Mutating a nanobody against an EthD domain-containing protein

The target is an EthD domain-containing protein from Actinomycetes.

Target sequence: MGRQPLSCPFFLAVGLRPRPDESEAELRALAGFYDTVHLAEVVRLNEGFVSGARYELTEPLDDDTVPSWLAVYGIDGEDSARAFVSRQRPVYTPGPPAFYRAAVVWRMIWESAGSVGAPELTPGKMAMVGMNPAADATDIEIAAFDDFYTRTHLPEIVSGLGYDRGTRFLLWHEFTHPAPGCPRYNAVYEAEDPEPRPPGVPPLTPGPRAWEERQVGWRAKYRRAA

Starting nanobody, numbered sequentially along the chain: QVQLQESGGGLVQAGESLRLSCAASGGTSSINTMGWFRQAPGKEREFVASIIWSTGSTYAMDFVKGRFTISRDNSKNTLYLQMNSLKPEDTAVYYCAASLLILIGRFDYLYDYWGQGTQVTVSS

The predicted pose of the binder on its target:
Amino acid sequence: MGRQPLSCPFFLAVGLRPRPDESEAELRALAGFYDTVHLAEVVRLNEGFVSGARYELTEPLDDDTVPSWLAVYGIDGEDSARAFVSRQRPVYTPGPPAFYRAAVVWRMIWESAGSVGAPELTPGKMAMVGMNPAADATDIEIAAFDDFYTRTHLPEIVSGLGYDRGTRFLLWHEFTHPAPGCPRYNAVYEAEDPEPRPPGVPPLTPGPRAWEERQVGWRAKYRRAA
Amino acid sequence: QVQLQESGGGLVQAGESLRLSCAASGGTSSINTMGWFRQAPGKEREFVASIIWSTGSTYAMDFVKGRFTISRDNSKNTLYLQMNSLKPEDTAVYYCAASLLILIGRFDYLYDYWGQGTQVTVSS
Repeated sequence: MGRQPLSCPFFLAVGLRPRPDESEAELRALAGFYDTVHLAEVVRLNEGFVSGARYELTEPLDDDTVPSWLAVYGIDGEDSARAFVSRQRPVYTPGPPAFYRAAVVWRMIWESAGSVGAPELTPGKMAMVGMNPAADATDIEIAAFDDFYTRTHLPEIVSGLGYDRGTRFLLWHEFTHPAPGCPRYNAVYEAEDPEPRPPGVPPLTPGPRAWEERQVGWRAKYRRAA
Repeated sequence: QVQLQESGGGLVQAGESLRLSCAASGGTSSINTMGWFRQAPGKEREFVASIIWSTGSTYAMDFVKGRFTISRDNSKNTLYLQMNSLKPEDTAVYYCAASLLILIGRFDYLYDYWGQGTQVTVSS
């Protein structure tokens, strides 16, 4: 078994929203195709892709910027990520009609910027928080934001909210994201146990201005489906 | 306090091999990642390879895959870089680095401790 997608130096996120009027049978066909054919085929046909996983959003959505289905693919390095951006798309096995009716709402590549917690795990759930620092932050303030996020906030969330691992990601390449665009910063919190935990809320350390005035694009919780 | 000491650099001809070592001492139980960086004259410091200390999982830049191997000896708290099929463009000062974070990427500002560096020179 290859390295888990979120433990790779890069990952591709492909987020879908199936049409709300898809029947249960059509959704089952889509899930069967995605989980047994498409995930493996994306990994096999793209050089340097090492693993794939699919997640489903666990909370009801009124927010069209967040996909209800999220596939993540681990990429072994920057050259492979660049090749994916510049190459003609492979020819994939055709999917059921629901696959082509679904909206693609996310397609982007993230670069790992460091983790705290367990060095390895097979996640059953994850949370993603996408944000930008204060809109008018200077380069010095952005550096302070980044340092605080990685060295202070990330560990406090992992330990305080019962996650097994937290990883910082930086947006490396955006193909698709709803307006106004993909956040530049993404923190992913993973746990092996797929069951939700009630928050144990520690006092969180205040951050620098660029953190305190951050602009959160999304907070999304997912359970692993495949 | 963690201290890192590189050794094994020197002058070699193209096609030859070198093995770099980095001995870690001090409070090393807190280290989660060790890695190698290099800096050629007039160039920015660049990531070469890293290893997660507890698991032995490794990452290396594509320009050295197949030629360089990072490894560790936990009993000696020592990091190694085996460099084979050396090329003149591998000429650089090589730095050992360590981090309290789990790092699988190339961001040098996330490494907490650095060695003094060891010179590797590859003549044609």

None of these binders has been made or assayed, so every structure and binding effect is a prediction.

1. The first design carries W53V in the nanobody's CDR2, where Trp53 has no steady contact with the target. It is predicted to bind much more weakly than the starting sequence, which remains the incumbent. Val53 makes no steady contact either, but binder Ser57 loses its hydrogen bond to target Glu120, and binder Ile102 stops packing against target Ser115. The large indole may support the binding loops from within the nanobody.

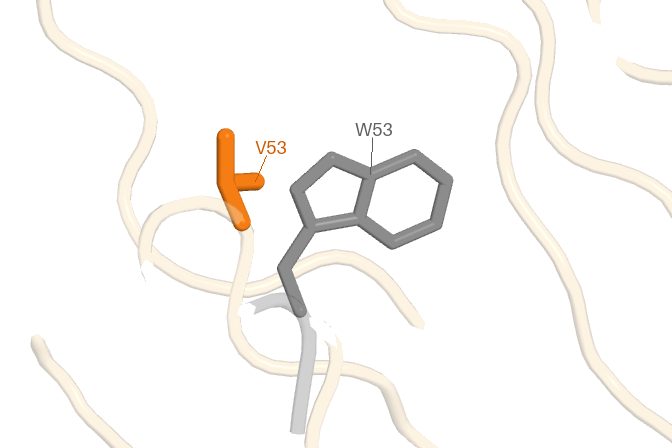
Close-up of W53V, with the old side chain gray and the new one orange; target residues, blue in other close-ups, are too distant to appear. In every panel, a dashed line is a polar contact in that particular model; the text goes by what most predictions agree on, which may be fewer bonds.

2. L101R puts a long, charged side chain in place of a CDR3 leucine that rests against target Thr150. The mutation is expected to hurt badly and is dropped. No reliable binding pose emerges, so there are no new contacts to inspect. One possibility is that arginine is poorly tolerated near the positive charge of target Arg151.

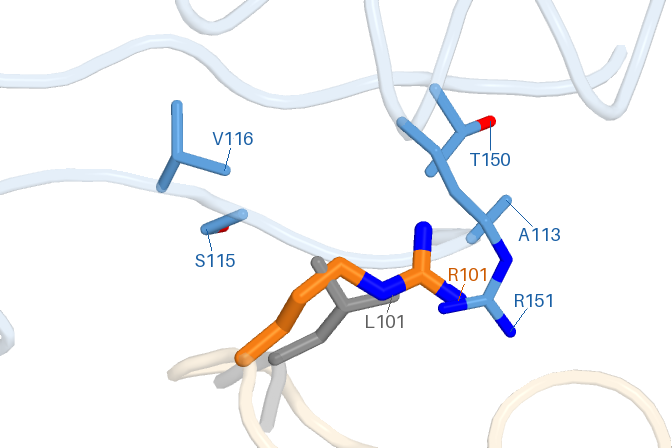
L101R overlaid on the incumbent's pose, near target Ser115, Val116, Thr150 and Arg151.

3. D112G removes the side chain of CDR3 Asp112, which forms a salt bridge with target Arg151. In silico, this design underperforms the incumbent by a wide margin and is set aside. It cannot be placed on the target with confidence. Glycine gives up the charge pair and also makes the backbone more flexible, and either could contribute.

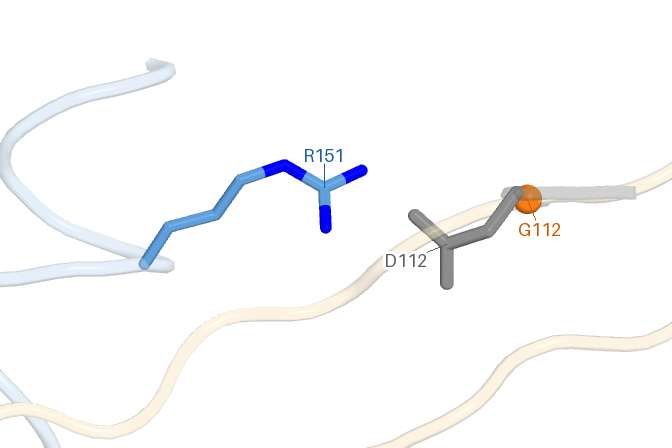
D112G laid onto the incumbent's pose beside target Arg151.

4. L101T swaps the CDR3 leucine lying against target Thr150 for a smaller, polar residue. Predicted binding is far weaker, so Leu101 stays. The pose is again uncertain. Since both a longer and a shorter replacement fare poorly, the site probably depends on leucine's nonpolar surface, its shape, or both.

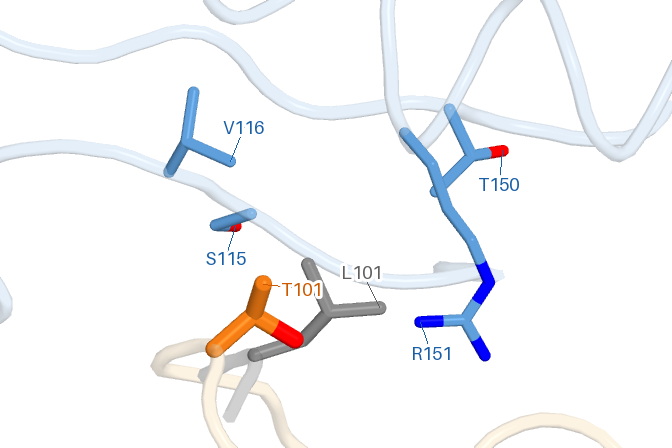
L101T superimposed on the incumbent's pose, with target Ser115, Val116, Thr150 and Arg151.

5. T58Y introduces an aromatic ring in CDR2, where Thr58 hydrogen-bonds through its backbone to target Arg3. The design outperforms the starting sequence in silico and becomes the incumbent. Tyr58 keeps the same backbone bond, which needs no particular side chain. The contacts do not explain the gain.

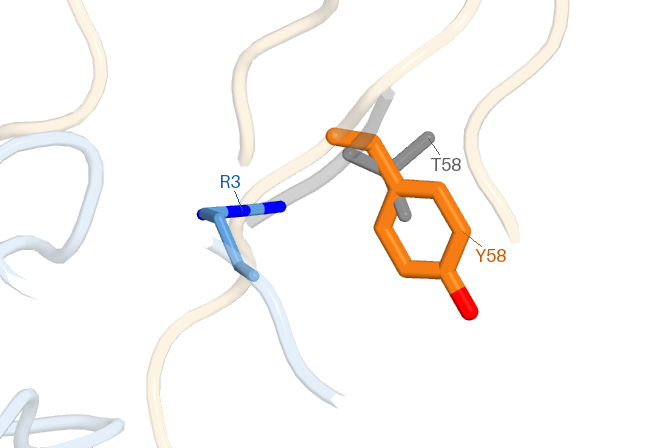
T58Y next to target Arg3.

6. With Tyr58 in place, S57R changes the neighboring CDR2 serine, which now only grazes target Arg3 and Glu120. This design is predicted to bind far more weakly than the incumbent and is discarded. No convincing complex forms in the prediction. Arginine could in principle pair with target Glu120, but its bulk, or repulsion from target Arg3, may outweigh that attraction.

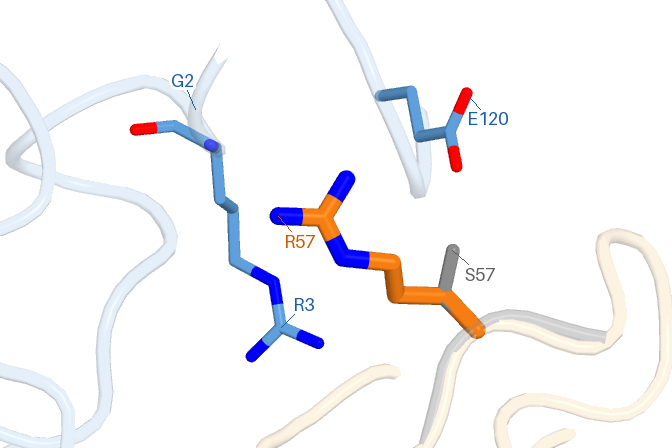
S57R overlaid on the incumbent's pose, near target Gly2, Arg3 and Glu120.

7. F107H alters a CDR3 phenylalanine that lies across the target's strand residues Glu111, Ala113 and Leu170. The mutation is expected to hurt, and Phe107 is retained. Of those partners, His107 keeps only Ala113, and binder Tyr109 also loses its hydrogen bond to target Asp146. The smaller, more polar ring seems to cover this patch less well.

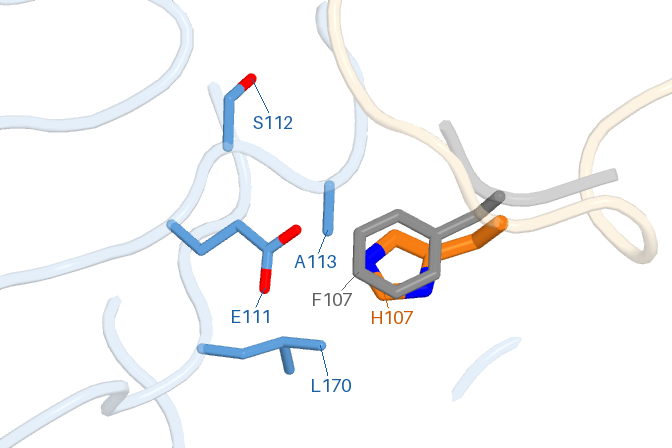
F107H with target Glu111, Ser112, Ala113 and Leu170.

8. D112W places a large aromatic residue at the CDR3 position that pairs with target Arg151. It underperforms severely in silico, leaving the incumbent unchanged. There is no trustworthy pose. Tryptophan can stack against arginine, yet it fares poorly just as glycine does, which points to the missing negative charge as the likely common cause.

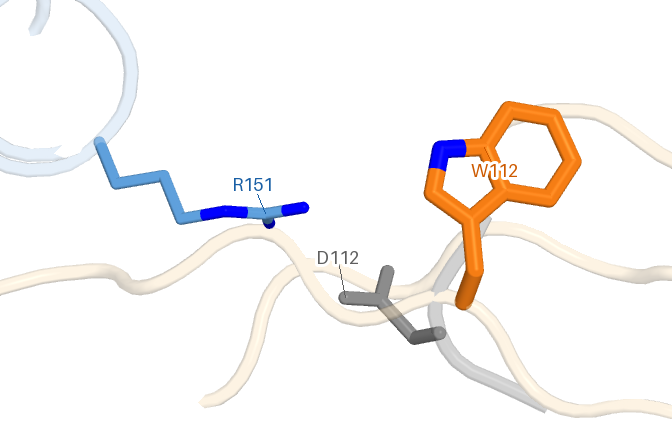
D112W laid onto the incumbent's pose beside target Arg151.

9. I104P puts proline into CDR3, replacing an isoleucine that packs against target Ser7, Cys8, Pro9 and Ser112. The design is predicted to bind more tightly and becomes the incumbent, carrying both T58Y and I104P. Pro104 itself only brushes target Ser112, Ala113 and Gly114. Its neighbor Leu103, however, gains packing against target Cys8 and Pro9 and a backbone hydrogen bond to target Ser112, while binder Thr55 loses contact with target Pro119. Proline probably acts indirectly, restricting the backbone and freeing space so that Leu103 can settle onto the target.

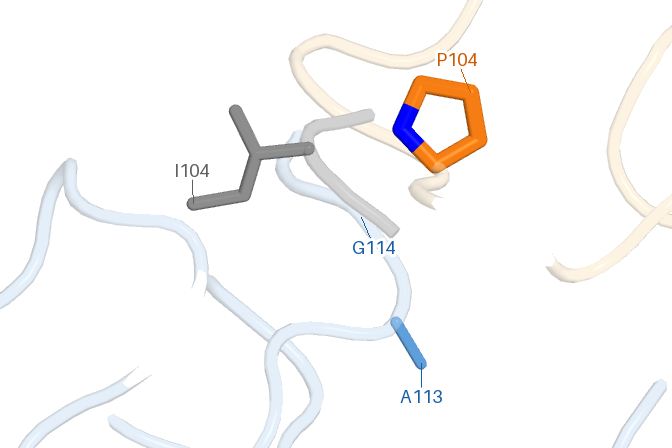
I104P with the previous binder laid onto the new pose, beside target Ala113 and Gly114.

10. L101I exchanges leucine for its isomer at a CDR3 position that now touches target Gly114 as well as Thr150. This is expected to hurt a great deal, and the incumbent stands. Ile101 keeps Thr150 but loses Gly114. Binder Leu103 loses its packing on target Cys8 and its backbone bond to Ser112, binder Leu110 shifts from target Ala113 to Thr150, and binder Tyr109 adds packing against target Asp146. Branching closer to the backbone appears to disturb the loop. Together with the arginine and threonine results, this suggests that the position needs leucine's shape and that hydrophobicity alone is insufficient.

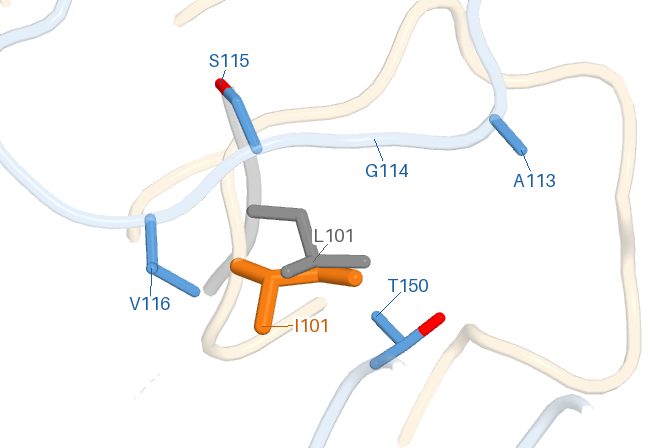
L101I among target Ala113, Gly114, Ser115, Val116 and Thr150.

11. Y59V shortens a CDR2 tyrosine that sits against target Pro9, Phe10 and Gly77. The prediction is for much weaker binding, so the mutation is not kept. Val59 reaches only Pro9. Binder Leu110 picks up target Thr150, but binder Leu103 loses its packing on target Cys8 and Pro9 and its backbone bond to Ser112. The broad tyrosine ring likely both covers this patch and helps hold the nanobody in an orientation that suits CDR3.

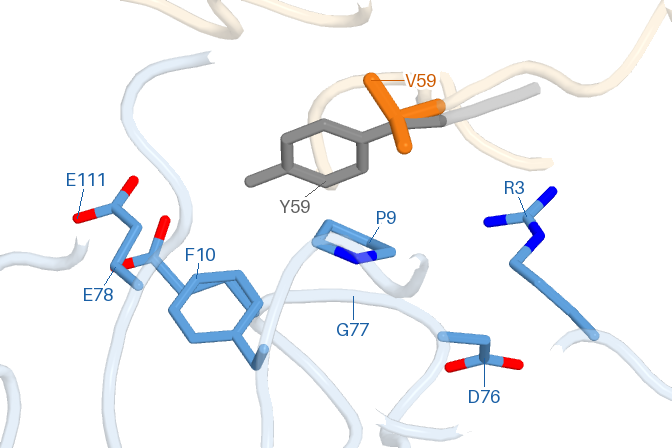
Y59V with nearby target residues including Pro9, Phe10, Gly77 and Glu78.

12. L103I moves the branch point of CDR3 Leu103, which packs against target Cys8, Pro9 and Ser112 and uses its backbone to hydrogen-bond with Ser112 and the backbone of target Gly114. The design greatly underperforms the incumbent in silico and is dropped. Its position on the target is unresolved. Isoleucine may crowd the backbone where it must approach the target strand closely, spoiling the packing and hydrogen bonding together.

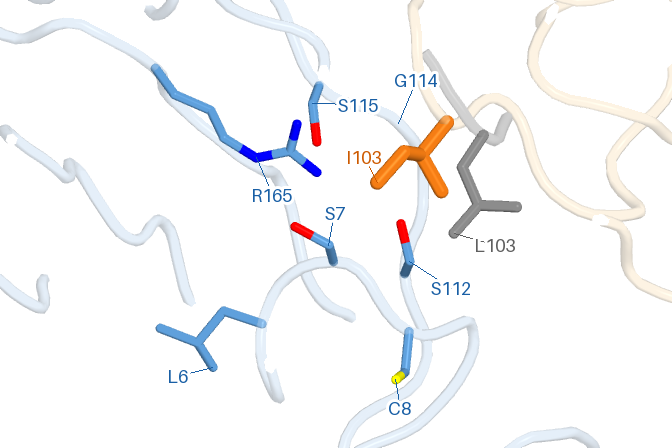
L103I superimposed on the incumbent's pose, near target Ser7, Cys8, Ser112 and Gly114.

13. Y59R replaces the CDR2 ring that covers target Pro9, Phe10 and Gly77 with a flexible, positive side chain. It is expected to hurt substantially, and Tyr59 stays. No dependable pose results, even though acidic target residues Asp76, Glu78 and Glu111 lie nearby. As with valine, losing the flat aromatic surface is a plausible cause.

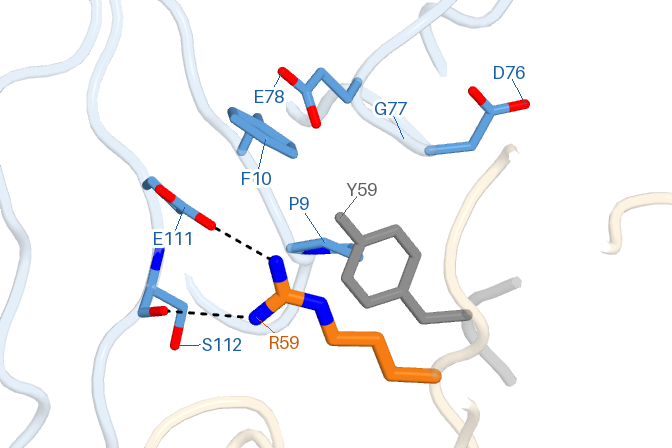
Y59R with target Pro9, Phe10, Asp76, Gly77, Glu78 and Glu111.

14. Y109F removes the hydroxyl from CDR3 Tyr109, which hydrogen-bonds to target Asp146. This design is predicted to bind far more weakly and is not carried forward. The complex is too uncertain to read contacts from. Because the ring is preserved, the result suggests that the hydroxyl's bond to the target carboxylate is an important anchor.

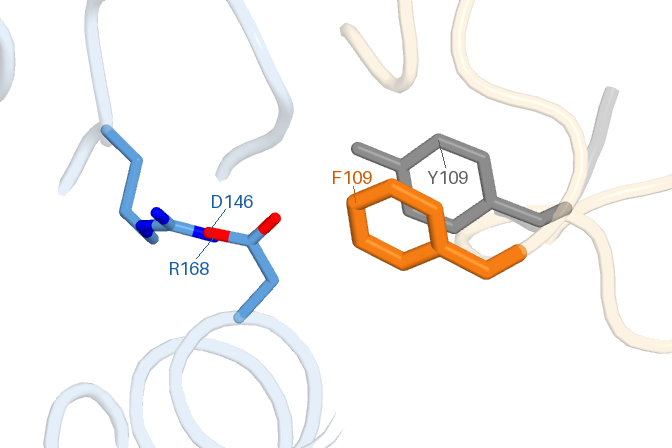
Y109F beside target Asp146 and Arg168.

15. P104T substitutes threonine for the CDR3 proline, which makes only light contact with target Ser112, Ala113 and Gly114. In silico it underperforms heavily, so the incumbent keeps Pro104. Thr104 packs against target Pro9, and binder Thr55 regains target Pro119, but binder Leu103 gives up its packing on target Cys8 and Pro9 and its backbone bond to Ser112. This resembles the arrangement with Ile104 and supports the idea that proline matters for how it positions its neighbor.

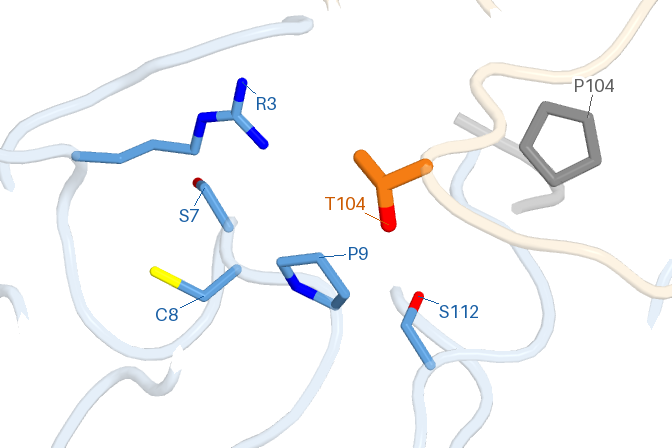
P104T with the incumbent laid onto the new pose, near target Ser7, Cys8, Pro9 and Ser112.

16. P104W puts a much larger residue in place of the same proline at the edge of target Ser112, Ala113 and Gly114. Binding is predicted to be much weaker, and the mutation is rejected. Trp104 packs against target Arg3 and Pro9 and hydrogen-bonds to the backbone of target Ser7, while binder Thr55 again meets target Pro119. Binder Leu103 loses the same interactions as it does with Thr104. Isoleucine, threonine and tryptophan all lean on target Pro9, apparently at the expense of a more valuable fit for Leu103.

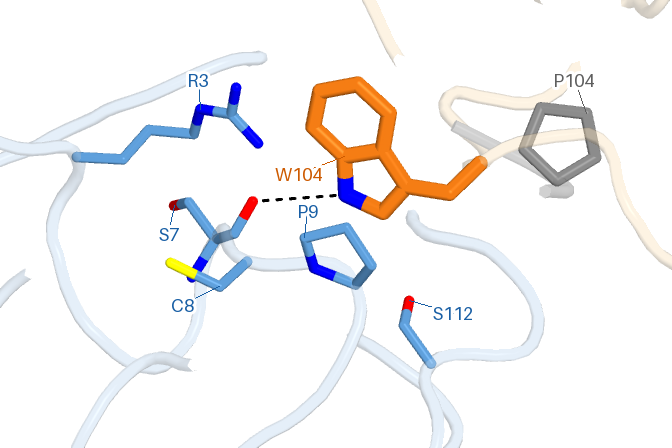
P104W with the incumbent laid onto the new pose, near target Arg3, Ser7, Cys8 and Pro9.

17. I102L changes a CDR3 isoleucine that packs against target Ser115 and Pro119 and pairs backbone to backbone with Ser115. The mutation is expected to hurt, and Ile102 is kept. Leu102 preserves all of these interactions, so the contacts leave the decline unexplained. Isoleucine's preference for an extended backbone might suit pairing with the target strand.

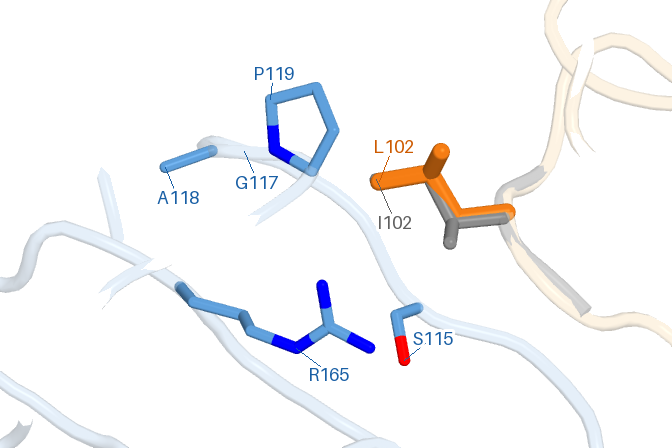
I102L with target Ser115, Gly117, Ala118 and Pro119.

The best design overall is design 9, which combines T58Y and I104P. It is predicted to bind much more tightly than the starting nanobody, and its interface is modelled with confidence.

Final sequence: QVQLQESGGGLVQAGESLRLSCAASGGTSSINTMGWFRQAPGKEREFVASIIWSTGSYYAMDFVKGRFTISRDNSKNTLYLQMNSLKPEDTAVYYCAASLLILPGRFDYLYDYWGQGTQVTVSS

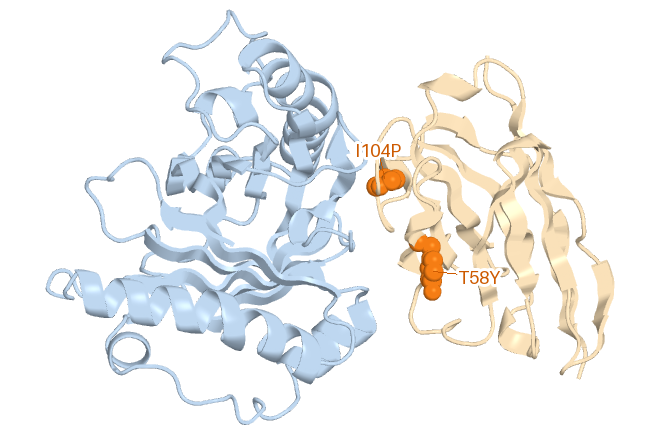
The whole final complex, with the target pale blue, the binder pale orange and the changed side chains, Tyr58 and Pro104, as orange spheres.

For this target, the predictions favor a CDR3 that fits closely along the strand from target Glu111 to Ser115. Binder Ile102 and Leu103 hydrogen-bond to that strand through their backbones, while Leu101 spans target Gly114 and Thr150. Each position prefers its particular nonpolar shape, and even exchanging leucine and isoleucine is expected to hurt, greatly so at 101 and 103. Binder position 104 favors proline, which seems to let Leu103 reach target Cys8 and Pro9.

Around this core, the predictions favor aromatic rings at binder Tyr59, over target Pro9, Phe10 and Gly77, and at binder Phe107, over target Glu111, Ala113 and Leu170. The target helix calls for polar partners: the hydroxyl of binder Tyr109 for Asp146, and the negative charge of binder Asp112 for Arg151. Binder Arg106 also pairs with target Glu78 and Glu111, binder Leu110 rests on target Ala113, and framework Asp62 bonds to the backbone of target Asp79 despite their like charges, though no mutation tests these positions. In CDR2, tyrosine is preferred to threonine at 58 and tryptophan to valine at 53, for reasons their own target contacts do not reveal.

The predictions argue against arginine at binder positions 57, 59 and 101, against shrinking the aromatic residues, and against giving up the polar interactions with the target helix. They also disfavor gaining contacts at binder position 104 at the cost of those made by Leu103.